# A nanobody against a Streptomyces M91 zinc metallopeptidase

The surface this nanobody covers on its target, an M91 family zinc metallopeptidase from Streptomyces, is made mostly of loops and strands, with a little helix. It mixes charged, polar and nonpolar side chains with exposed backbone. Every structure and outcome described here comes from computation, not measurement.

Target sequence: MGNARTLRISVGLAVLTTLSSVGLITGTAPSAQALISVSPQASSAFGKCMKNYRAEDESGDPLNIVRYLEFNPHNVKIVLNNGAPQDPGDSFTRPADDDWADAQNGSGTDSVIAWNSTDTRPMSDGPRRDPCAQLYHEMAHALDMARGTLNLHWCRGAPRIQTDEVVAVFAENAYRSYRNLPTRTAYGTESGPAKLPDSVDDC

Starting nanobody: QVQLVESGGGLVQAEGSLRLSCLVSGDPDDMNDIGWYRQAPGKQREFVARIINDDKKQYADSVRGRFTISKDNSKKTLYLQMGSLQPEDTAVYYCRLLDWRAYWGQGTQVTVSS

Residues are numbered sequentially along each chain, not by an antibody scheme. All substitutions are in the nanobody, and each round is compared with the parent, the best design so far.

## CDR3, its neighbours and the target's charged residues

Q: Round 1 changes Arg96 to Met and Asp99 to Ser, both in CDR3. Arg96 forms salt bridges with target Asp97 and Asp110, and Asp99 forms one with target Lys77. What happens without these charges?

A: Predicted affinity decreases sharply, and the variant cannot be placed reliably on the target. Neither new side chain can form a salt bridge, a plausible cause, though their effects cannot be separated.

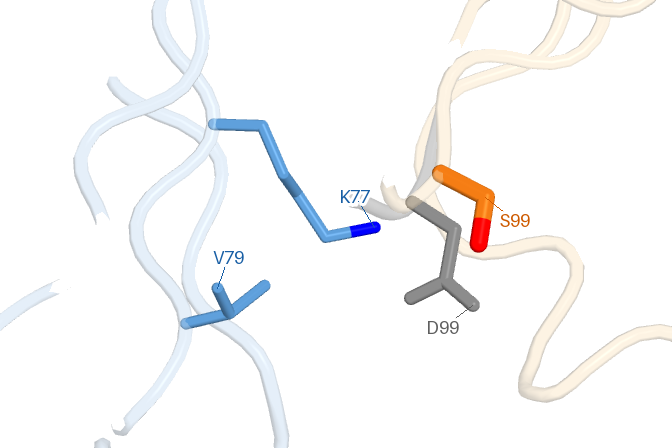
Asp99 to Ser near target Lys77 and Val79, with the old side chain gray, the new one orange and target residues blue. These views use one predicted model apiece and draw its polar contacts as dashes; only those that persist from model to model count as bonds in the text.

Q: Round 2 tries Asn32 to Trp in CDR1 and Ala102 to His in CDR3. Asn32 hydrogen-bonds to the backbone of target Val38 and touches Pro40. Ala102 lies against target Ala96, joined by a backbone-to-backbone hydrogen bond. How do rings fare here?

A: The predicted loss is large, with no dependable binding arrangement. Either ring may crowd a close contact.

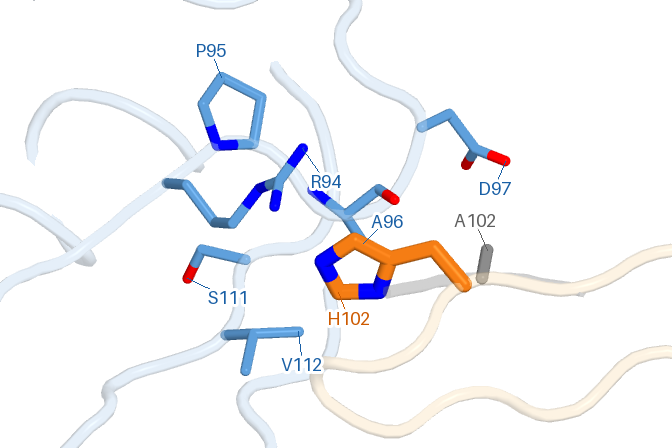
Ala102 to His, overlaid on the parent's pose, near target Arg94, Ala96 and Asp97.

Q: Round 3 combines Lys56 to Ile in CDR2 with Ala102 to Ser. Lys56 only grazes target Gln33, while Ala102 sits against target Ala96. What is the result?

A: The variant comes out far behind in the prediction. Ile56 meets target Ala34, and Ser102 keeps the backbone bond while adding a hydrogen bond to target Asp97. Elsewhere, binder Leu98 loses touch with target Val112. These small shifts do not explain so large a drop.

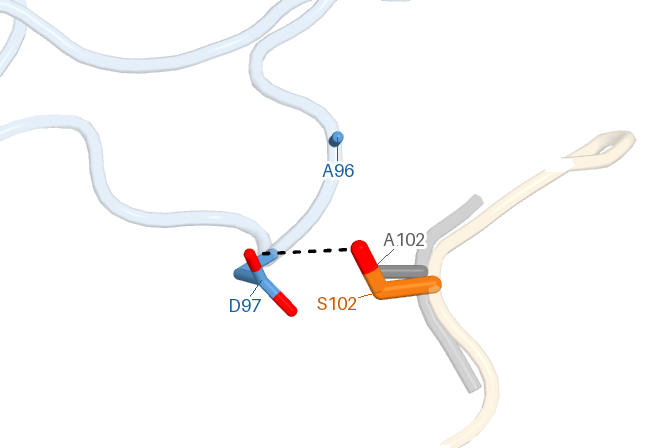
Ala102 to Ser beside target Ala96 and Asp97.

Q: Round 4 pairs Asp33 to Tyr in CDR1 with Ala102 to Ser. Asp33 touches and hydrogen-bonds to target Ser37, and Ala102 still lies against target Ala96. How does this pair do?

A: It is expected to hurt badly, and no clear pose emerges. Tyrosine may be too bulky beside Ser37, but Ser102 is common to this round and the last and could also be responsible.

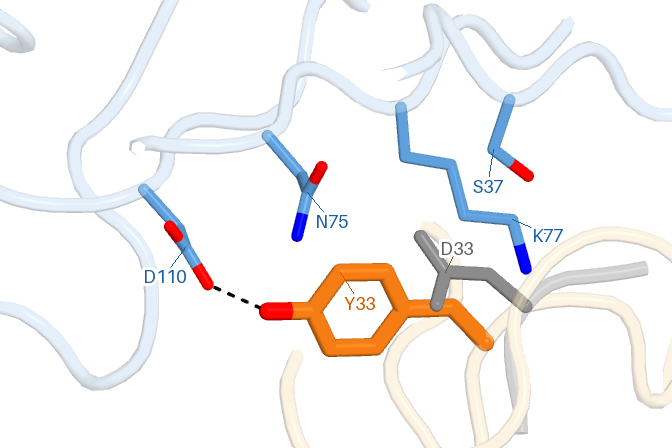
Asp33 to Tyr near target Ser37, Asn75, Lys77 and Asp110.

## CDR2 and the contacts along the target's strands

Q: Round 5 changes Asn53 to Ile in CDR2 and Asp99 to Glu. Asn53 hydrogen-bonds to the backbone of target Val38, and Asp99 pairs with target Lys77. What follows?

A: Predicted affinity decreases. The pose shifts, with Ile53 resting against Val38 and Glu99 only brushing target Lys77, Val79 and Val112. Binder Asn32 loses its bond to Val38, and binder Arg96 its salt bridge to target Asp97. Nonpolar contact probably fails to make up for the lost polar pairings.

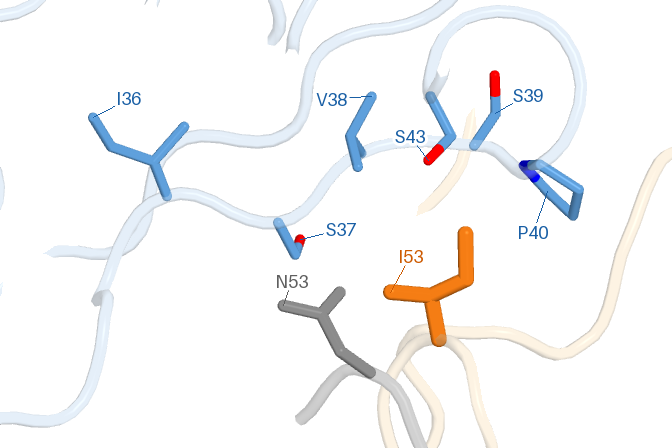
Asn53 to Ile beside the target stretch from Ile36 to Pro40.

Q: Round 6 tries Lys57 to Thr in CDR2 and Leu98 to Met in CDR3. Lys57 has no lasting contact with the target. Leu98 touches target Lys77 and Val112 and hydrogen-bonds to Lys77 through its own backbone. Where does this leave the design?

A: It comes out ahead in the prediction and becomes the parent. Met98 keeps both interactions with Lys77 and touches target Ala96 instead of Val112, while Thr57 stays clear of the target. Flexible methionine may fit better, although neither substitution is tested alone.

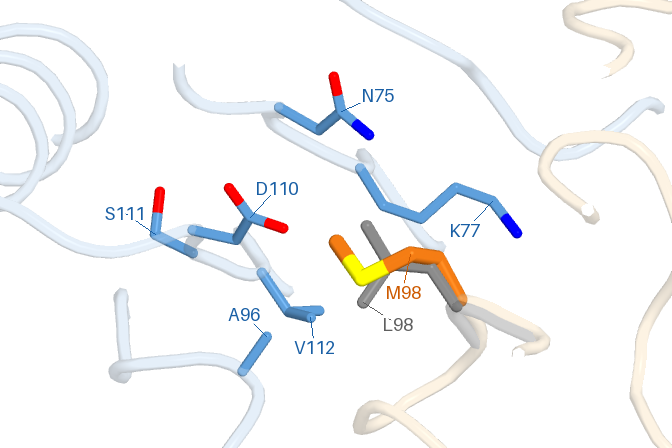
Leu98 to Met among target Lys77, Ala96 and Val112.

Q: Round 7 changes Arg101 to Tyr and Ala102 to Tyr in CDR3. Arg101 sits near the like charge of target Arg94, and Ala102 bonds to the backbone of target Ala96. What do two tyrosines do?

A: They bring a large predicted loss and an uncertain pose. Any relief from charge repulsion is apparently outweighed, perhaps because a ring at 102 disturbs the backbone pairing.

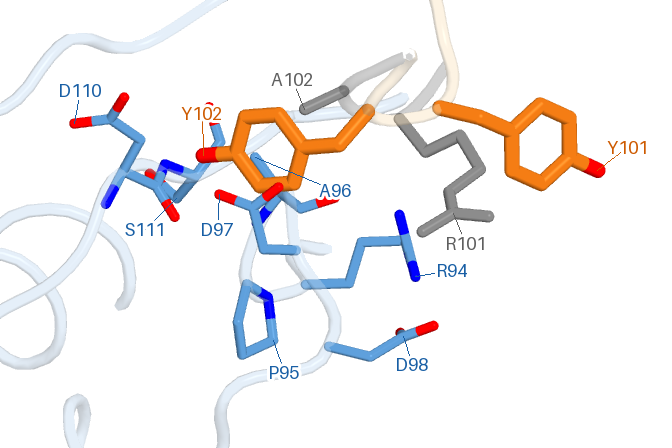
Arg101 to Tyr and Ala102 to Tyr, overlaid on the parent's pose, near target Arg94, Ala96, Asp97 and Asp98.

Q: Round 8 makes two CDR1 substitutions, Asp29 to Ser and Asp33 to Glu. Asp29 skims target Gln41, and Asp33 hydrogen-bonds to target Ser37. How does the prediction respond?

A: The variant falls behind the parent. Ser29 makes no consistent contact. Glu33 keeps the Ser37 bond and adds one to target Asn75, but binder Arg50 loses its own bond to Asn75. The longer acid also approaches target Asp110, so repulsion and competition for Asn75 may both contribute.

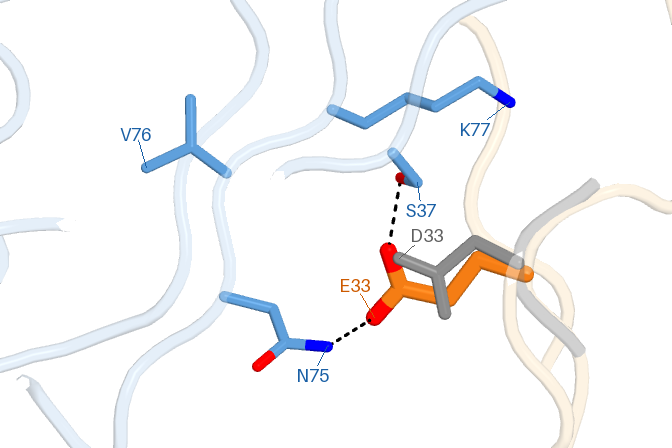
Asp33 to Glu near target Ser37, Asn75 and Lys77.

Q: Round 9 combines Lys56 to Ile with Asp99 to Tyr. In this parent, Lys56 has no regular target partner, and Asp99 forms its salt bridge with target Lys77. What does the exchange bring?

A: Predicted affinity increases, and both substitutions are carried forward. Ile56 lies against target Leu35, and Tyr99 against target Val79. Binder Asp30 gains a hydrogen bond to target Ser39, while binder Trp100 loses a backbone bond to target Arg94. New hydrophobic contact plausibly outweighs the lost salt bridge. Ile56 also appeared in round 3, which casts further suspicion on Ser102 there.

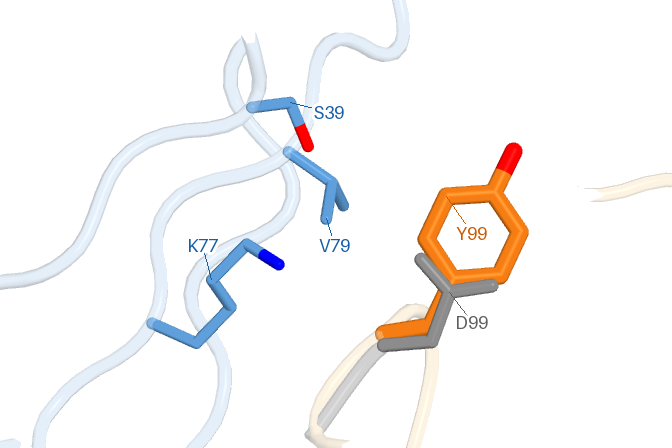
Asp99 to Tyr near target Ser39, Lys77 and Val79.

Q: Round 10 changes Asp55 to Gly and Gln58 to Asn in CDR2. Asp55 makes no persistent target contact, and Gln58 hydrogen-bonds to the backbone of target Gln33. What is the effect of shortening both?

A: There is a predicted gain, so this variant is the new parent. Gly55 has no partner either, and Asn58 only grazes Gln33. The contacts do not account for the improvement, though glycine might ease the loop's conformation.

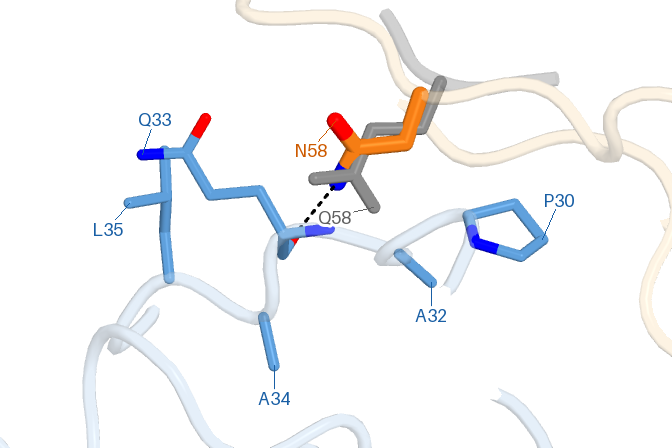
Gln58 to Asn near target Gln33, Ala34 and Leu35.

## The surfaces around target Ser37, Val79 and Asp97

Q: Round 11 tries Asn53 to Ile and Tyr99 to Val. Asn53 now hydrogen-bonds to the backbone of target Ile36 and Val38 and touches Ser37. Tyr99 rests on target Val79. How do branched nonpolar side chains compare?

A: They come out far behind in the prediction, without a trustworthy pose. Isoleucine's side chain cannot hydrogen-bond, a possible weakness shared with round 5, and valine may be too short to reach Val79.

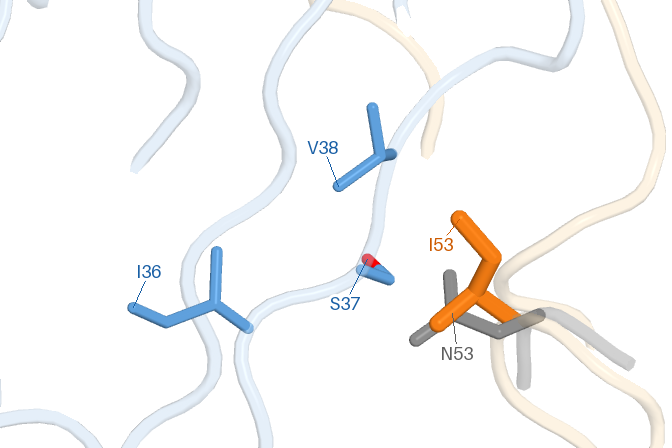
Asn53 to Ile, overlaid on the parent's pose, beside target Ile36, Ser37 and Val38.

Q: Round 12 changes Asp33 to Leu and Arg96 to Gly. Asp33 bonds to target Ser37, and Arg96 pairs with target Asp97 and Asp110. What becomes of the complex?

A: Predicted affinity decreases steeply, and the placement is unreliable. Neither replacement can make those polar interactions, and either loss could be responsible.

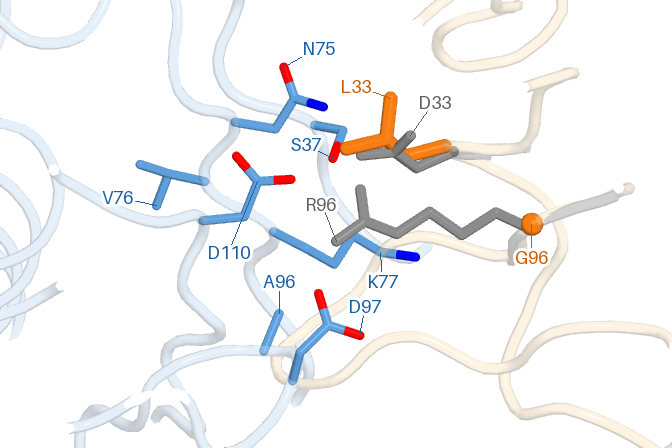
Asp33 to Leu and Arg96 to Gly, overlaid on the parent's pose, near target Ser37, Asp97 and Asp110.

Q: Round 13 pairs Arg96 to Asn with Tyr99 to Asp. Arg96 bridges target Asp97 and Asp110, while Tyr99 touches target Val79. How does the variant rank?

A: The pair is expected to hurt greatly and yields no convincing pose. Earlier parents dock with Asp99, so the likelier culprit is Asn96, which is too short and lacks the charge to bridge two acids.

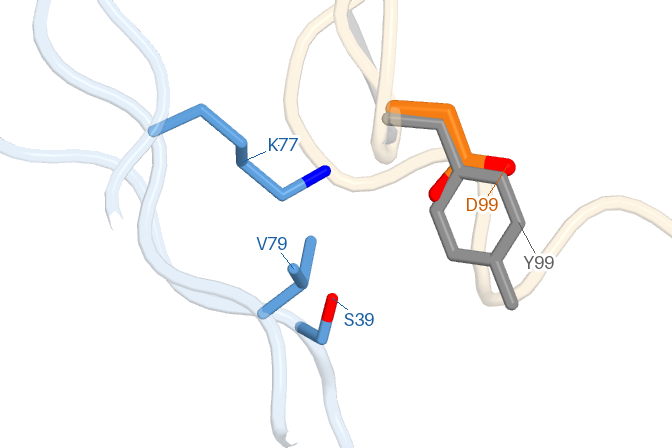
Tyr99 to Asp, overlaid on the parent's pose, near target Ser39, Lys77 and Val79.

## The surfaces around target Leu35, Lys77 and Asp98

Q: Round 14 tries Ile56 to Arg and Arg101 to Lys. Ile56 touches target Leu35. Arg101, still near target Arg94, forms a salt bridge with target Asp98 in this parent. What is predicted?

A: A large loss, with no well-defined complex. Arginine probably suits Leu35 less well than isoleucine does, and lysine may not reproduce arginine's pairing with Asp98 despite keeping the charge.

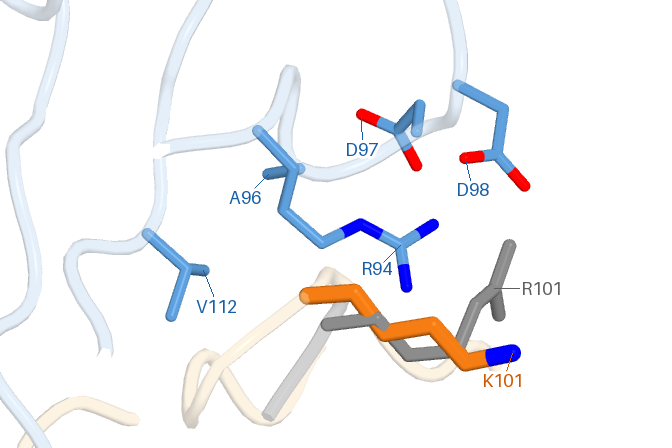
Arg101 to Lys, overlaid on the parent's pose, near target Arg94, Asp97 and Asp98.

Q: Round 15 changes Asp30 to Leu in CDR1 and Asn58 to Arg. Asp30 pairs with target Lys77, hydrogen-bonds to Ser39 and touches Pro40. Asn58 brushes target Gln33. How do these fare?

A: Predicted affinity decreases markedly, and the nanobody finds no dependable position. Losing Asp30's polar interactions is a likely reason, though the long Arg58 may also interfere.

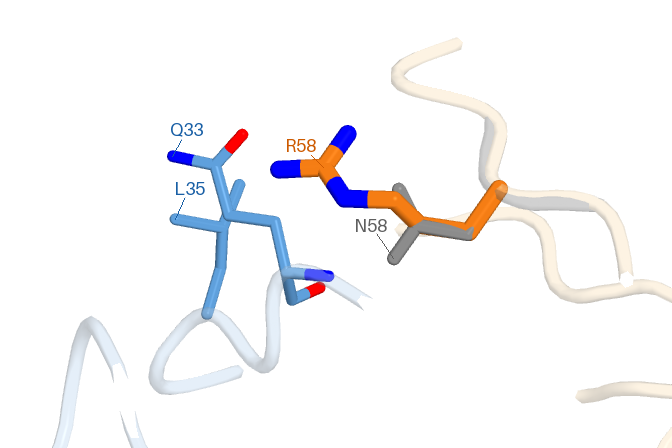
Asn58 to Arg, overlaid on the parent's pose, near target Gln33 and Leu35.

Q: Round 16 combines Arg50 to Leu in CDR2 with Arg101 to Ser. Arg50 hydrogen-bonds to target Asn75 and the backbone of Leu35, and Arg101 pairs with target Asp98. What happens without both arginines?

A: The variant lands far behind in the prediction, its pose unresolved. Leucine cannot supply those hydrogen bonds, nor serine the salt bridge, so both may contribute.

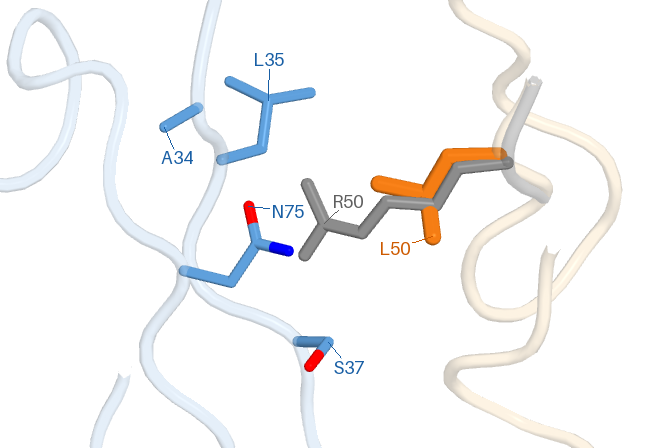
Arg50 to Leu, overlaid on the parent's pose, near target Leu35, Ser37 and Asn75.

Q: Round 17 changes Asp30 to Tyr and Tyr99 to Phe. Asp30 contacts target Ser39, Pro40 and Lys77, and Tyr99 lies against target Val79. What is the outcome?

A: Another large predicted loss, again without a reliable pose. Phenylalanine keeps the ring, so suspicion falls more on removing the acid that faces Lys77, although tyrosine's hydroxyl at 99 could matter too.

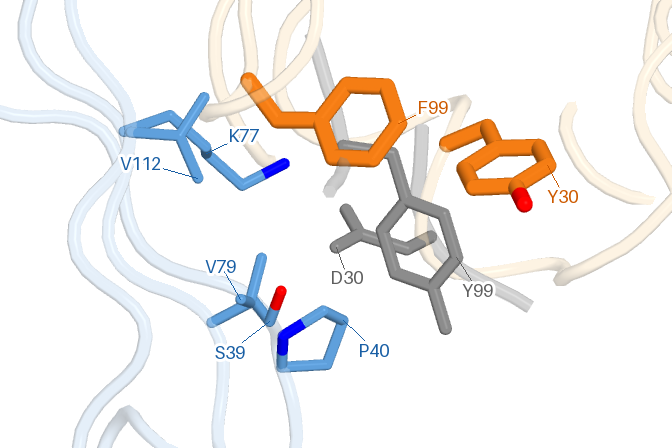
Asp30 to Tyr and Tyr99 to Phe, overlaid on the parent's pose, near target Ser39, Lys77 and Val79.

## What this target wants from a binder

The best design is the round 10 variant, which comes out far ahead of the start in the prediction and has a confidently modelled interface. It carries Asp55 to Gly, Lys56 to Ile, Lys57 to Thr, Gln58 to Asn, Leu98 to Met and Asp99 to Tyr.

Final nanobody: QVQLVESGGGLVQAEGSLRLSCLVSGDPDDMNDIGWYRQAPGKQREFVARIINDGITNYADSVRGRFTISKDNSKKTLYLQMGSLQPEDTAVYYCRLMYWRAYWGQGTQVTVSS

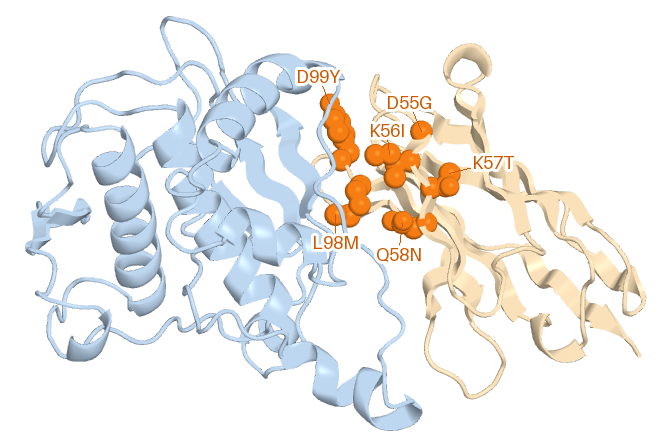
The final complex, with the target pale blue, the nanobody pale orange and the side chains that differ from the start as orange spheres.

Substitutions came in pairs, so each preference is an inference. The predictions favor keeping complementary charges: binder Arg96 between target Asp97 and Asp110, Asp30 opposite target Lys77, and Arg101 near target Asp98. They also favor short polar side chains at binder Asn32, Asp33 and Asn53 along target Ile36 to Val38, with Arg50 reaching target Asn75.

Nonpolar contact is favored around that polar network: binder Ile56 against target Leu35, Met98 between target Lys77 and Ala96, and Tyr99 on target Val79. Binder Trp100, never varied, covers target Val79, Asn81, Phe92 and Ala114.

The predictions argue against enlarging binder Ala102 where its backbone meets target Ala96, lengthening Asp33, removing the charge at 30 or 96, or putting hydrophobic side chains in place of those that hydrogen-bond to the target's backbone.